The starting design was an 88-residue minibinder against a cupin domain protein from Campylobacter.

Target sequence: MILAQIHLNFTPYSLCAAKINEKGVKMKKRIYHVSEVAKGGEKAIKTVFCETDATSCAVWVVRAGQEVAAHAHTTSDDVWVCLQGEGVFYLAKKTDELLDNGKQVKFKSERSCRYEQISVKKGDVVVSAKGECHGMKNTGKEDFIFISVIAPLPADYVALG

Starting design: MTKEEEREFRKRILKRIIGYFEEAEDGVISKESLRNAIESAMERLKRYGMLDDPKSKELFELLEYAKKNLDKDLKKLKERLEELKKKV

Folding the sequences together gives this model.
Amino acid sequence: MILAQIHLNFTPYSLCAAKINEKGVKMKKRIYHVSEVAKGGEKAIKTVFCETDATSCAVWVVRAGQEVAAHAHTTSDDVWVCLQGEGVFYLAKKTDELLDNGKQVKFKSERSCRYEQISVKKGDVVVSAKGECHGMKNTGKEDFIFISVIAPLPADYVALG
Amino acid sequence: MTKEEEREFRKRILKRIIGYFEEAEDGVISKESLRNAIESAMERLKRYGMLDDPKSKELFELLEYAKKNLDKDLKKLKERLEELKKKV
Repeated sequence: MILAQIHLNFTPYSLCAAKINEKGVKMKKRIYHVSEVAKGGEKAIKTVFCETDATSCAVWVVRAGQEVAAHAHTTSDDVWVCLQGEGVFYLAKKTDELLDNGKQVKFKSERSCRYEQISVKKGDVVVSAKGECHGMKNTGKEDFIFISVIAPLPADYVALG
Repeated sequence: MTKEEEREFRKRILKRIIGYFEEAEDGVISKESLRNAIESAMERLKRYGMLDDPKSKELFELLEYAKKNLDKDLKKLKERLEELKKKV
């Protein structure tokens, strides 16, 4: 809980974003305000605001009608913490659900990733395990904003939709 | 750091940055986010004092070049990073 610690170690969010020592080298930052780093655009935009050796932290801004295309990380989990808005999350089915007449049908990640659409909204936390297809579409009227934490690093990226 | 630890650190940076280039090519992140990731990697190289090592300096210089040239051919920049990864 950040409020209980404000005068102990925390500064106003503008000062946290701009801590630079006298030599102009930025100091390691521990505290981020989502409103200072979130950035929307003509597409859904991911802004990575912090990485450690083990984790990558980003904020996504998905405007009304925009979409985070289906994708996966083969060696990392991706945890989404929904801060604002509502939409549908793409929950991928296993590739073995694509069997046809006893023959393995290749998963068509680029155009035909099969998934269920599950409603998500502010307060929901979505966990996508290693290799699982995930994505979302903003079906609401306001920006859909969520934190993405990817771990462990290094992560890759596989387009599936 | 030992020489092996420095090599592993360079490998981890390269794998991660190449992944970000792939995300940018697919429109998953903006070029601004890619630039920030590159800058973070450069700061980590400086923070750990690795710029006296020739291989780490080569990586830093490639990252610096990439950061300044993201409006150019991303595929070429990614290829240079992959070439460097092979000889790390």

The binder's first helix lay along the target's Leu153–Tyr157 loop and reached its strand residues Lys46, Glu51 and Ser56. The following binder loop met target Lys46 and Trp60, and the second helix formed salt bridges with target Lys39 and Asp53. All structures and binding effects here are computed estimates that await experimental confirmation.

## Trial 1: position 19

The mutation p.Gly19Ala replaced a first-helix glycine that only grazed target Tyr157. Against the starting design, the variant won on predicted affinity and became the incumbent, the best design so far. The pose shifted, and Ala19 rested against target Asp156. Its methyl group probably filled a small gap while steadying the helix.

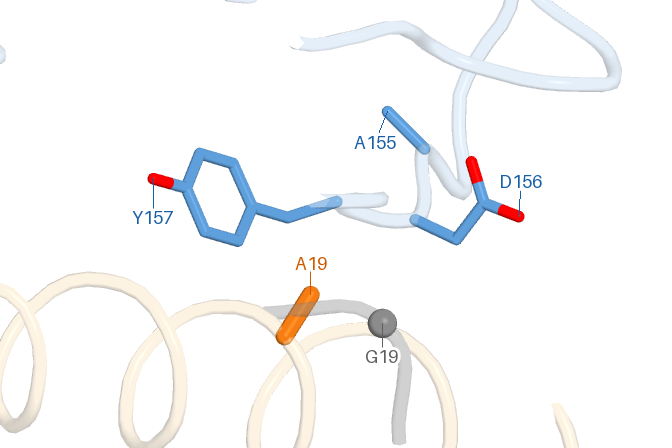
Position 19 with p.Gly19Ala near target Asp156 and Tyr157, with the old residue gray, the new one orange and the target's residues blue. These views use one predicted model apiece and draw its polar contacts as dashes; the text goes by what most predictions agree on, which may be fewer bonds.

## Trial 2: positions 5, 16 and 23

This trial combined p.Glu5Pro, p.Arg16Gln and p.Glu23Ser in the first helix. Glu5 had no lasting target contact, while Arg16 and Glu23 formed salt bridges with target Glu51 and Lys46, respectively. The modelled complex appeared far less stable than the incumbent's. The binder could not be placed reliably; lost charge pairs or a helix-disrupting proline could be responsible.

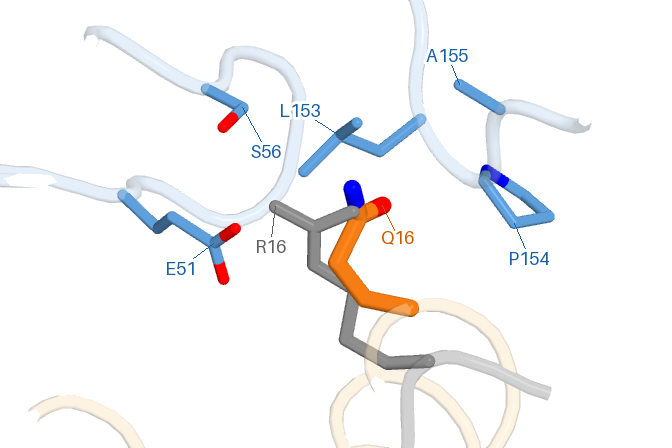
The p.Arg16Gln site near target Glu51, Ser56 and Leu153.

## Trial 3: position 12

The mutation p.Arg12Leu removed a first-helix arginine that hydrogen-bonded to the backbone of target Asp53 and leaned on target Pro154. The predicted interaction weakened greatly, and no dependable pose emerged. Leucine presumably lacked the reach and hydrogen-bond donors that this backbone called for.

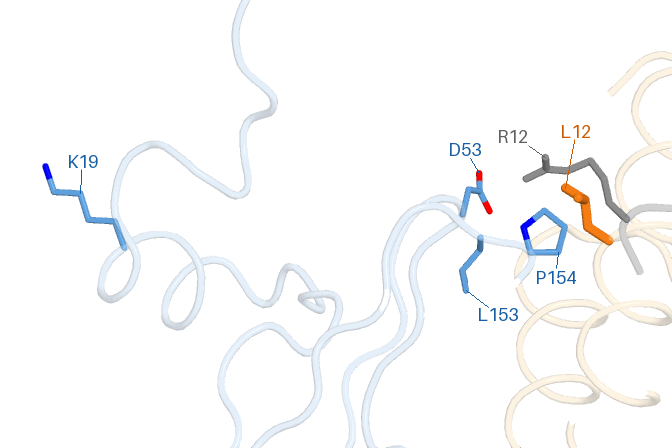
The p.Arg12Leu site near target Asp53, Leu153 and Pro154.

## Trial 4: positions 28, 37 and 48

Here p.Val28Phe in the loop accompanied p.Ala37Met and p.Tyr48Lys in the second helix. Val28 touched target Lys46 and Trp60, Ala37 had no regular contact, and Tyr48 brushed target Ile20. The complex was predicted to form far more readily, and all three mutations joined Ala19 in the new incumbent.

In a shifted pose, Phe28 kept valine's backbone hydrogen bond to target Lys46 and nestled among target Trp60, Val68, Ala69, His71 and Tyr157. Met37 met target Val48, while Lys48 made no lasting contact. Binder Lys15 gained a hydrogen bond to target Thr75, and binder Glu22 reached target Tyr157. Added nonpolar burial probably helped, though the credit could not be divided.

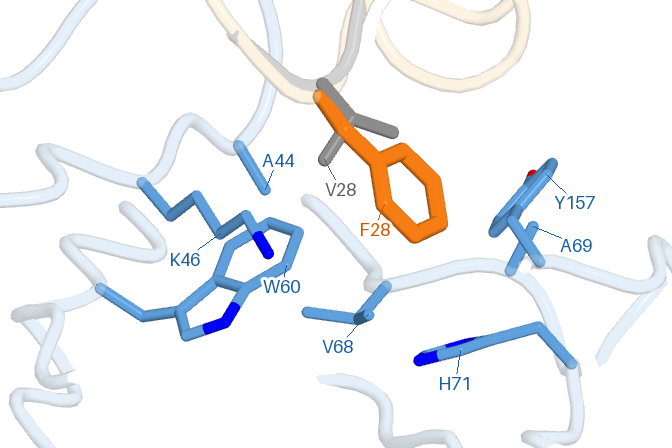
The p.Val28Phe site among target Trp60, Val68, Ala69, His71 and Tyr157.

## Trial 5: positions 12, 23 and 26

The first helix received p.Arg12Asn, p.Glu23Phe and p.Asp26Asn. Arg12 had bonded to the target backbone at Asp53 and Leu153, Glu23 to target Lys46, and Asp26 to target Tyr157. Together the mutations hurt predicted binding severely. The pose moved and all those bonds disappeared. New hydrogen bonds to target Lys43, Lys46 and Val48 apparently did not compensate.

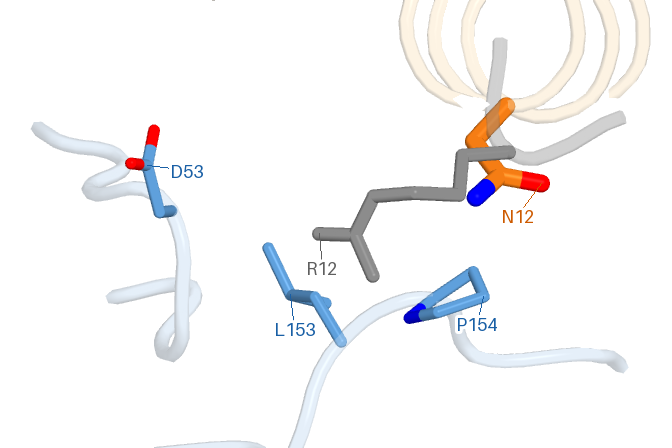
The p.Arg12Asn site near target Asp53, Leu153 and Pro154.

## Trial 6: position 19

The reversion p.Ala19Gly removed the methyl group lying against target Asp156. The variant behaved as a compromised binder in the prediction. Glycine again only skimmed target Tyr157, supporting the value of a small side chain here.

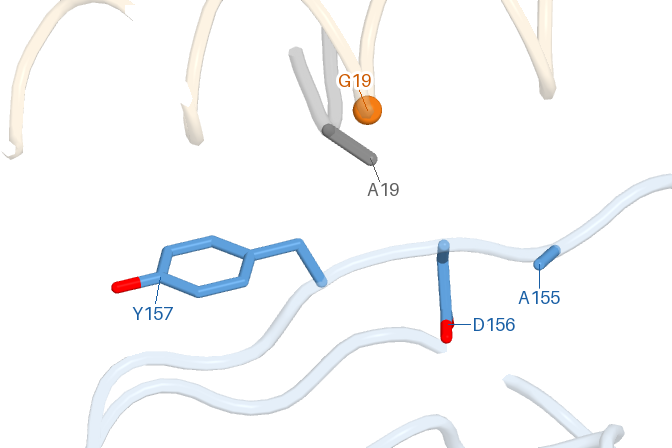
The p.Ala19Gly site near target Ala155, Asp156 and Tyr157.

## Trial 7: position 28

The mutation p.Phe28Ile replaced the ring seated between target Trp60, Val68, Ala69, His71 and Tyr157. Against the incumbent, the variant lost heavily on predicted affinity. Ile28 kept the backbone bond to target Lys46 but missed target Val68, Ala69 and His71. Being hydrophobic seemed insufficient without the ring's reach and flat shape.

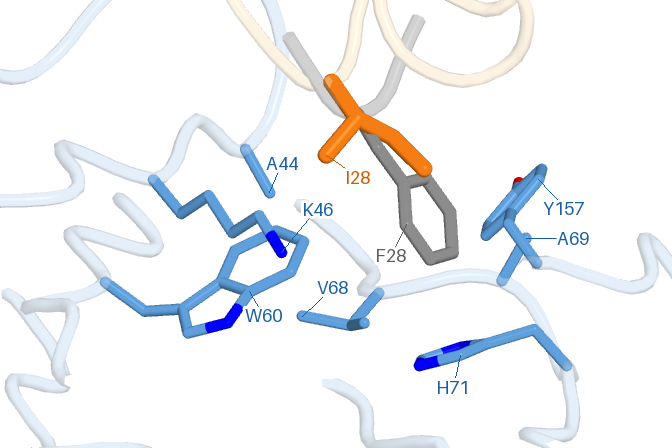
The p.Phe28Ile site among target Trp60, Val68, His71 and Tyr157.

## Trial 8: position 23

The mutation p.Glu23Asp shortened the acid that paired with target Lys46 and lay against target Tyr157. The computed complex appeared much less stable than the incumbent's, and its arrangement was uncertain. Since the charge was unchanged, length probably mattered, although aspartate also suits helices less well.

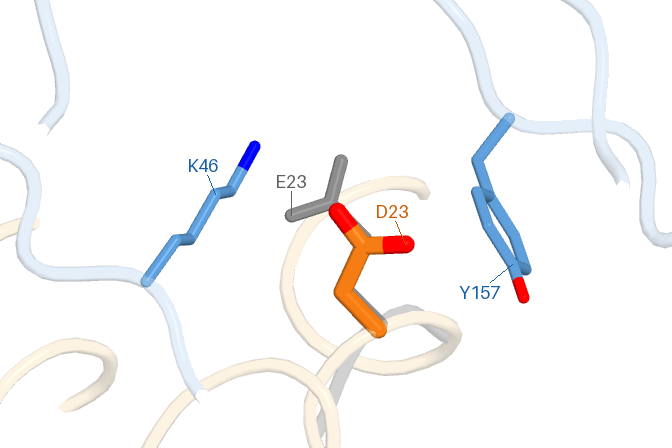
The p.Glu23Asp variant, overlaid on the earlier pose, near target Lys46 and Tyr157.

## Trial 9: positions 19, 22 and 26

This trial joined p.Ala19Asn, p.Glu22Tyr and p.Asp26Val. Ala19 touched target Asp156, while Glu22 and Asp26 flanked target Tyr157, Asp26 with a hydrogen bond. The modelled interaction weakened sharply. Asn19 gained a bond to the target's Tyr157 backbone, but Tyr22 made no lasting contact and Val26 hardly reached the tyrosine. Loosening the hold on that side chain may have outweighed the gain.

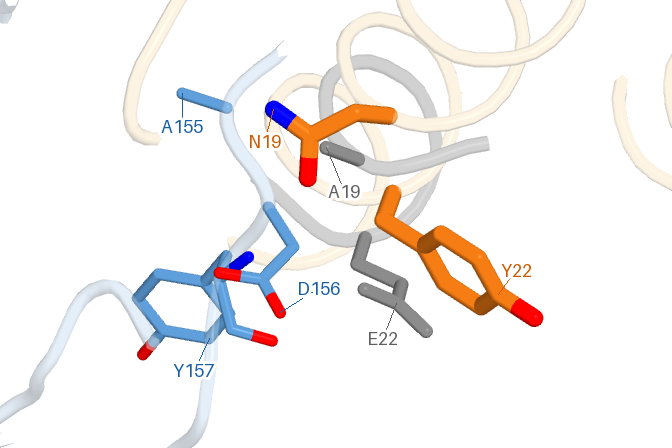
The p.Ala19Asn and p.Glu22Tyr sites near target Asp156 and Tyr157.

## Trial 10: positions 12, 29 and 44

The mutations were p.Arg12Asp, p.Ile29Leu and p.Arg44Lys. Both arginines had engaged target Asp53, through its backbone and its charge respectively, and the loop's Ile29 rested on target Lys46. The complex was predicted to form far less readily. Both links to Asp53 vanished, Leu29 made only glancing contact, and binder Arg16 sat near the like-charged target Lys46. Any of these could have contributed.

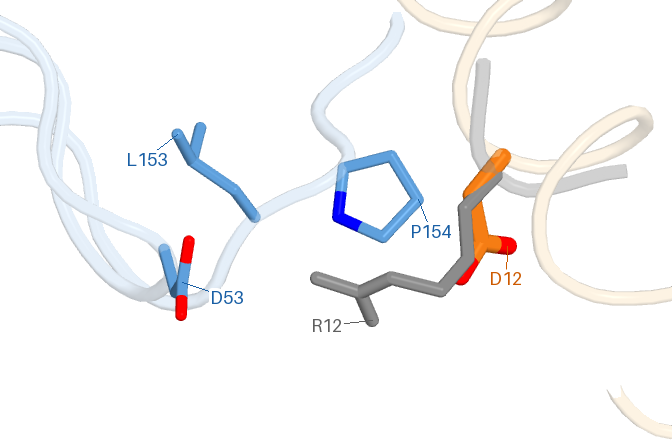
The p.Arg12Asp site near target Asp53, Leu153 and Pro154.

## Trial 11: position 29

The mutation p.Ile29Arg changed the loop residue resting on target Lys46. It badly hurt predicted binding, leaving no trustworthy pose. Arginine probably traded a snug nonpolar contact for repulsion from the lysine.

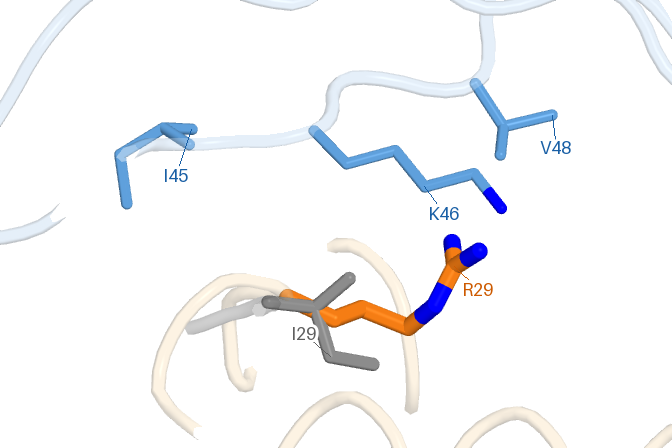
The p.Ile29Arg site near target Ile45, Lys46 and Val48.

## Trial 12: positions 22, 26 and 30

This trial combined p.Glu22Lys, p.Asp26Glu and p.Ser30Thr. Both acids contacted target Tyr157, and the loop's Ser30 grazed target Ile45. The variant was modelled as a severely compromised binder. Thr30 reached target Lys43, but Lys22 lost contact, Glu26 touched Tyr157 without hydrogen bonding, and binder Arg12 released the target's Asp53 backbone. The longer acid may have been poorly positioned to bond.

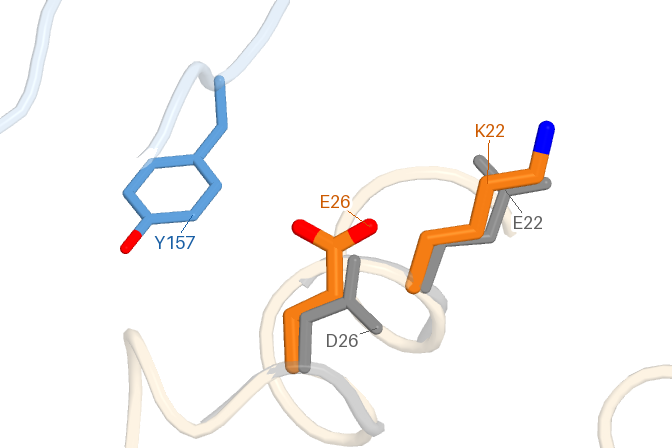
The p.Asp26Glu and p.Glu22Lys sites near target Tyr157, with the old binder overlaid on the new pose.

## Trial 13: position 23

The mutation p.Glu23Arg reversed the charge paired with target Lys46. The variant lost to the incumbent by a wide margin on predicted affinity. Arg23 still touched target Tyr157, but the salt bridge was gone and the pose shifted, breaking binder Arg12's bond to target Asp53 and binder Lys15's to target Thr75. The charge pair seemed to help keep the helix aligned.

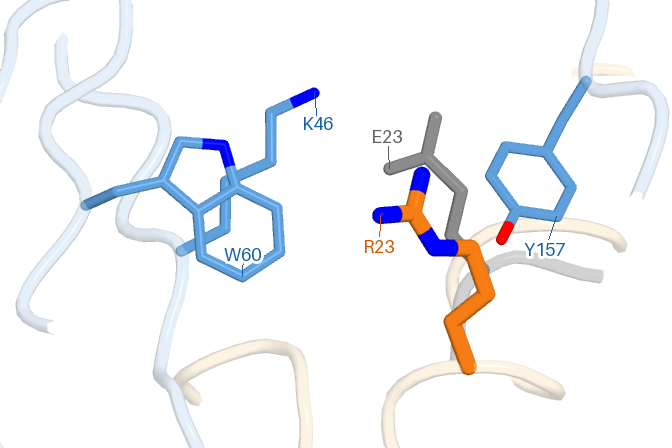
The p.Glu23Arg site near target Lys46, Trp60 and Tyr157.

## Trial 14: position 26

The mutation p.Asp26Trp put a bulky ring in place of the acid hydrogen-bonded to target Tyr157. The predicted complex appeared far less stable than the incumbent's. With the binder's placement unresolved, a lost bond or crowding could only be suspected.

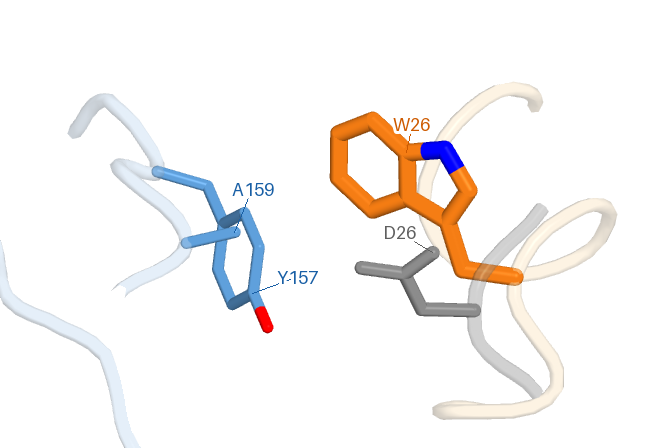
The p.Asp26Trp site near target Tyr157 and Ala159.

## Trial 15: position 26

With p.Asp26Tyr, the same hydrogen-bonding partner of target Tyr157 became a hydroxyl-bearing ring. The computed interaction weakened greatly. Tyr26 lay against target Tyr157 and Ala159 without the bond, and binder Phe28 lost touch with target Val68 and His71. Extra surface contact apparently could not replace the short acid's bond.

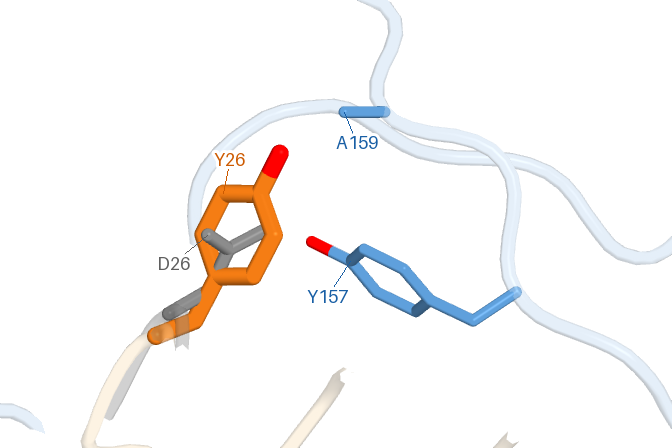
The p.Asp26Tyr site near target Tyr157 and Ala159.

## Trial 16: positions 15, 16 and 32

Here p.Lys15His and p.Arg16Ile accompanied p.Glu32Asp in the second helix. Lys15 bonded to target Thr75, Arg16 to target Glu51 and Ser56, and Glu32 only brushed target Lys39. The complex was expected to form much less readily, and no reliable pose was found. Removing the long basic side chains was a plausible cause, though neither change was isolated.

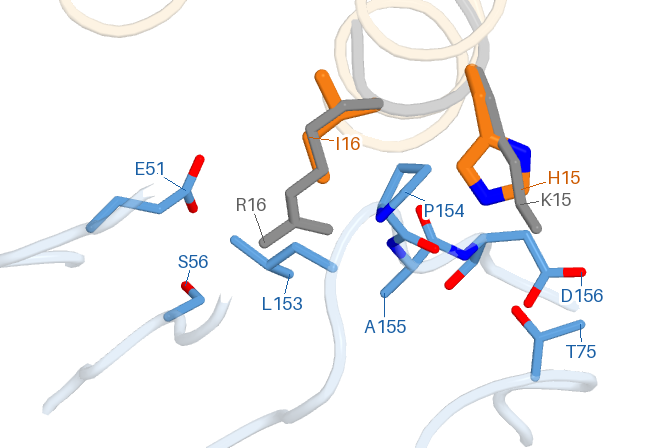
The p.Arg16Ile and p.Lys15His sites, overlaid on the earlier pose, near target Glu51, Ser56, Thr75 and Pro154.

## Trial 17: position 16

The mutation p.Arg16Glu replaced the arginine that bonded to target Glu51 and Ser56 and lay across target Leu153 and Pro154. It hurt predicted binding severely, and the binder's position became uncertain. An acid facing Glu51 probably turned attraction into repulsion.

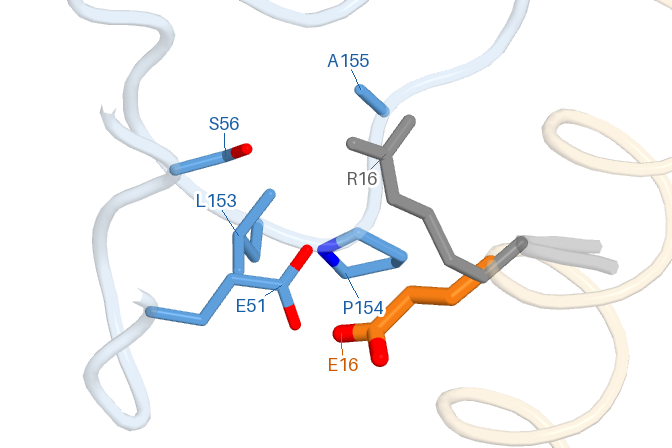
The p.Arg16Glu site near target Glu51, Ser56, Leu153 and Pro154.

## The best design and the target's preferences

The trial 4 design, carrying p.Gly19Ala, p.Val28Phe, p.Ala37Met and p.Tyr48Lys, was the best overall. It was predicted to bind far better than the start, with a confidently modelled interface.

Final design: MTKEEEREFRKRILKRIIAYFEEAEDGFISKESLRNMIESAMERLKRKGMLDDPKSKELFELLEYAKKNLDKDLKKLKERLEELKKKV

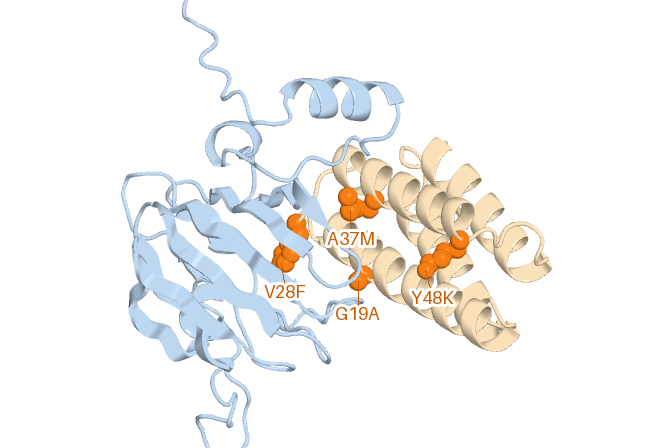
The final complex, with the target pale blue, the binder pale orange and side chains differing from the start as orange spheres.

The predictions favored a binder with phenylalanine at 28 to fill the pocket by target Trp60 and His71, alanine at 19 against target Asp156, and isoleucine at 29 against target Lys46. Around these, they favored arginine at 12 for the target's Asp53 and Leu153 backbone, arginine at 16 for target Glu51, glutamate at 23 for target Lys46, and aspartate at 26 for target Tyr157. Binder Lys15, Tyr20, Glu22, Met37 and Arg44 also made contacts but were never tested alone.

The changes to avoid, by these predictions, were like charges facing target Lys46 or Glu51, bulky rings at binder position 26, a smaller aliphatic side chain at 28, and shorter replacements at 12 or 23, even when the charge was preserved, as it was at 23.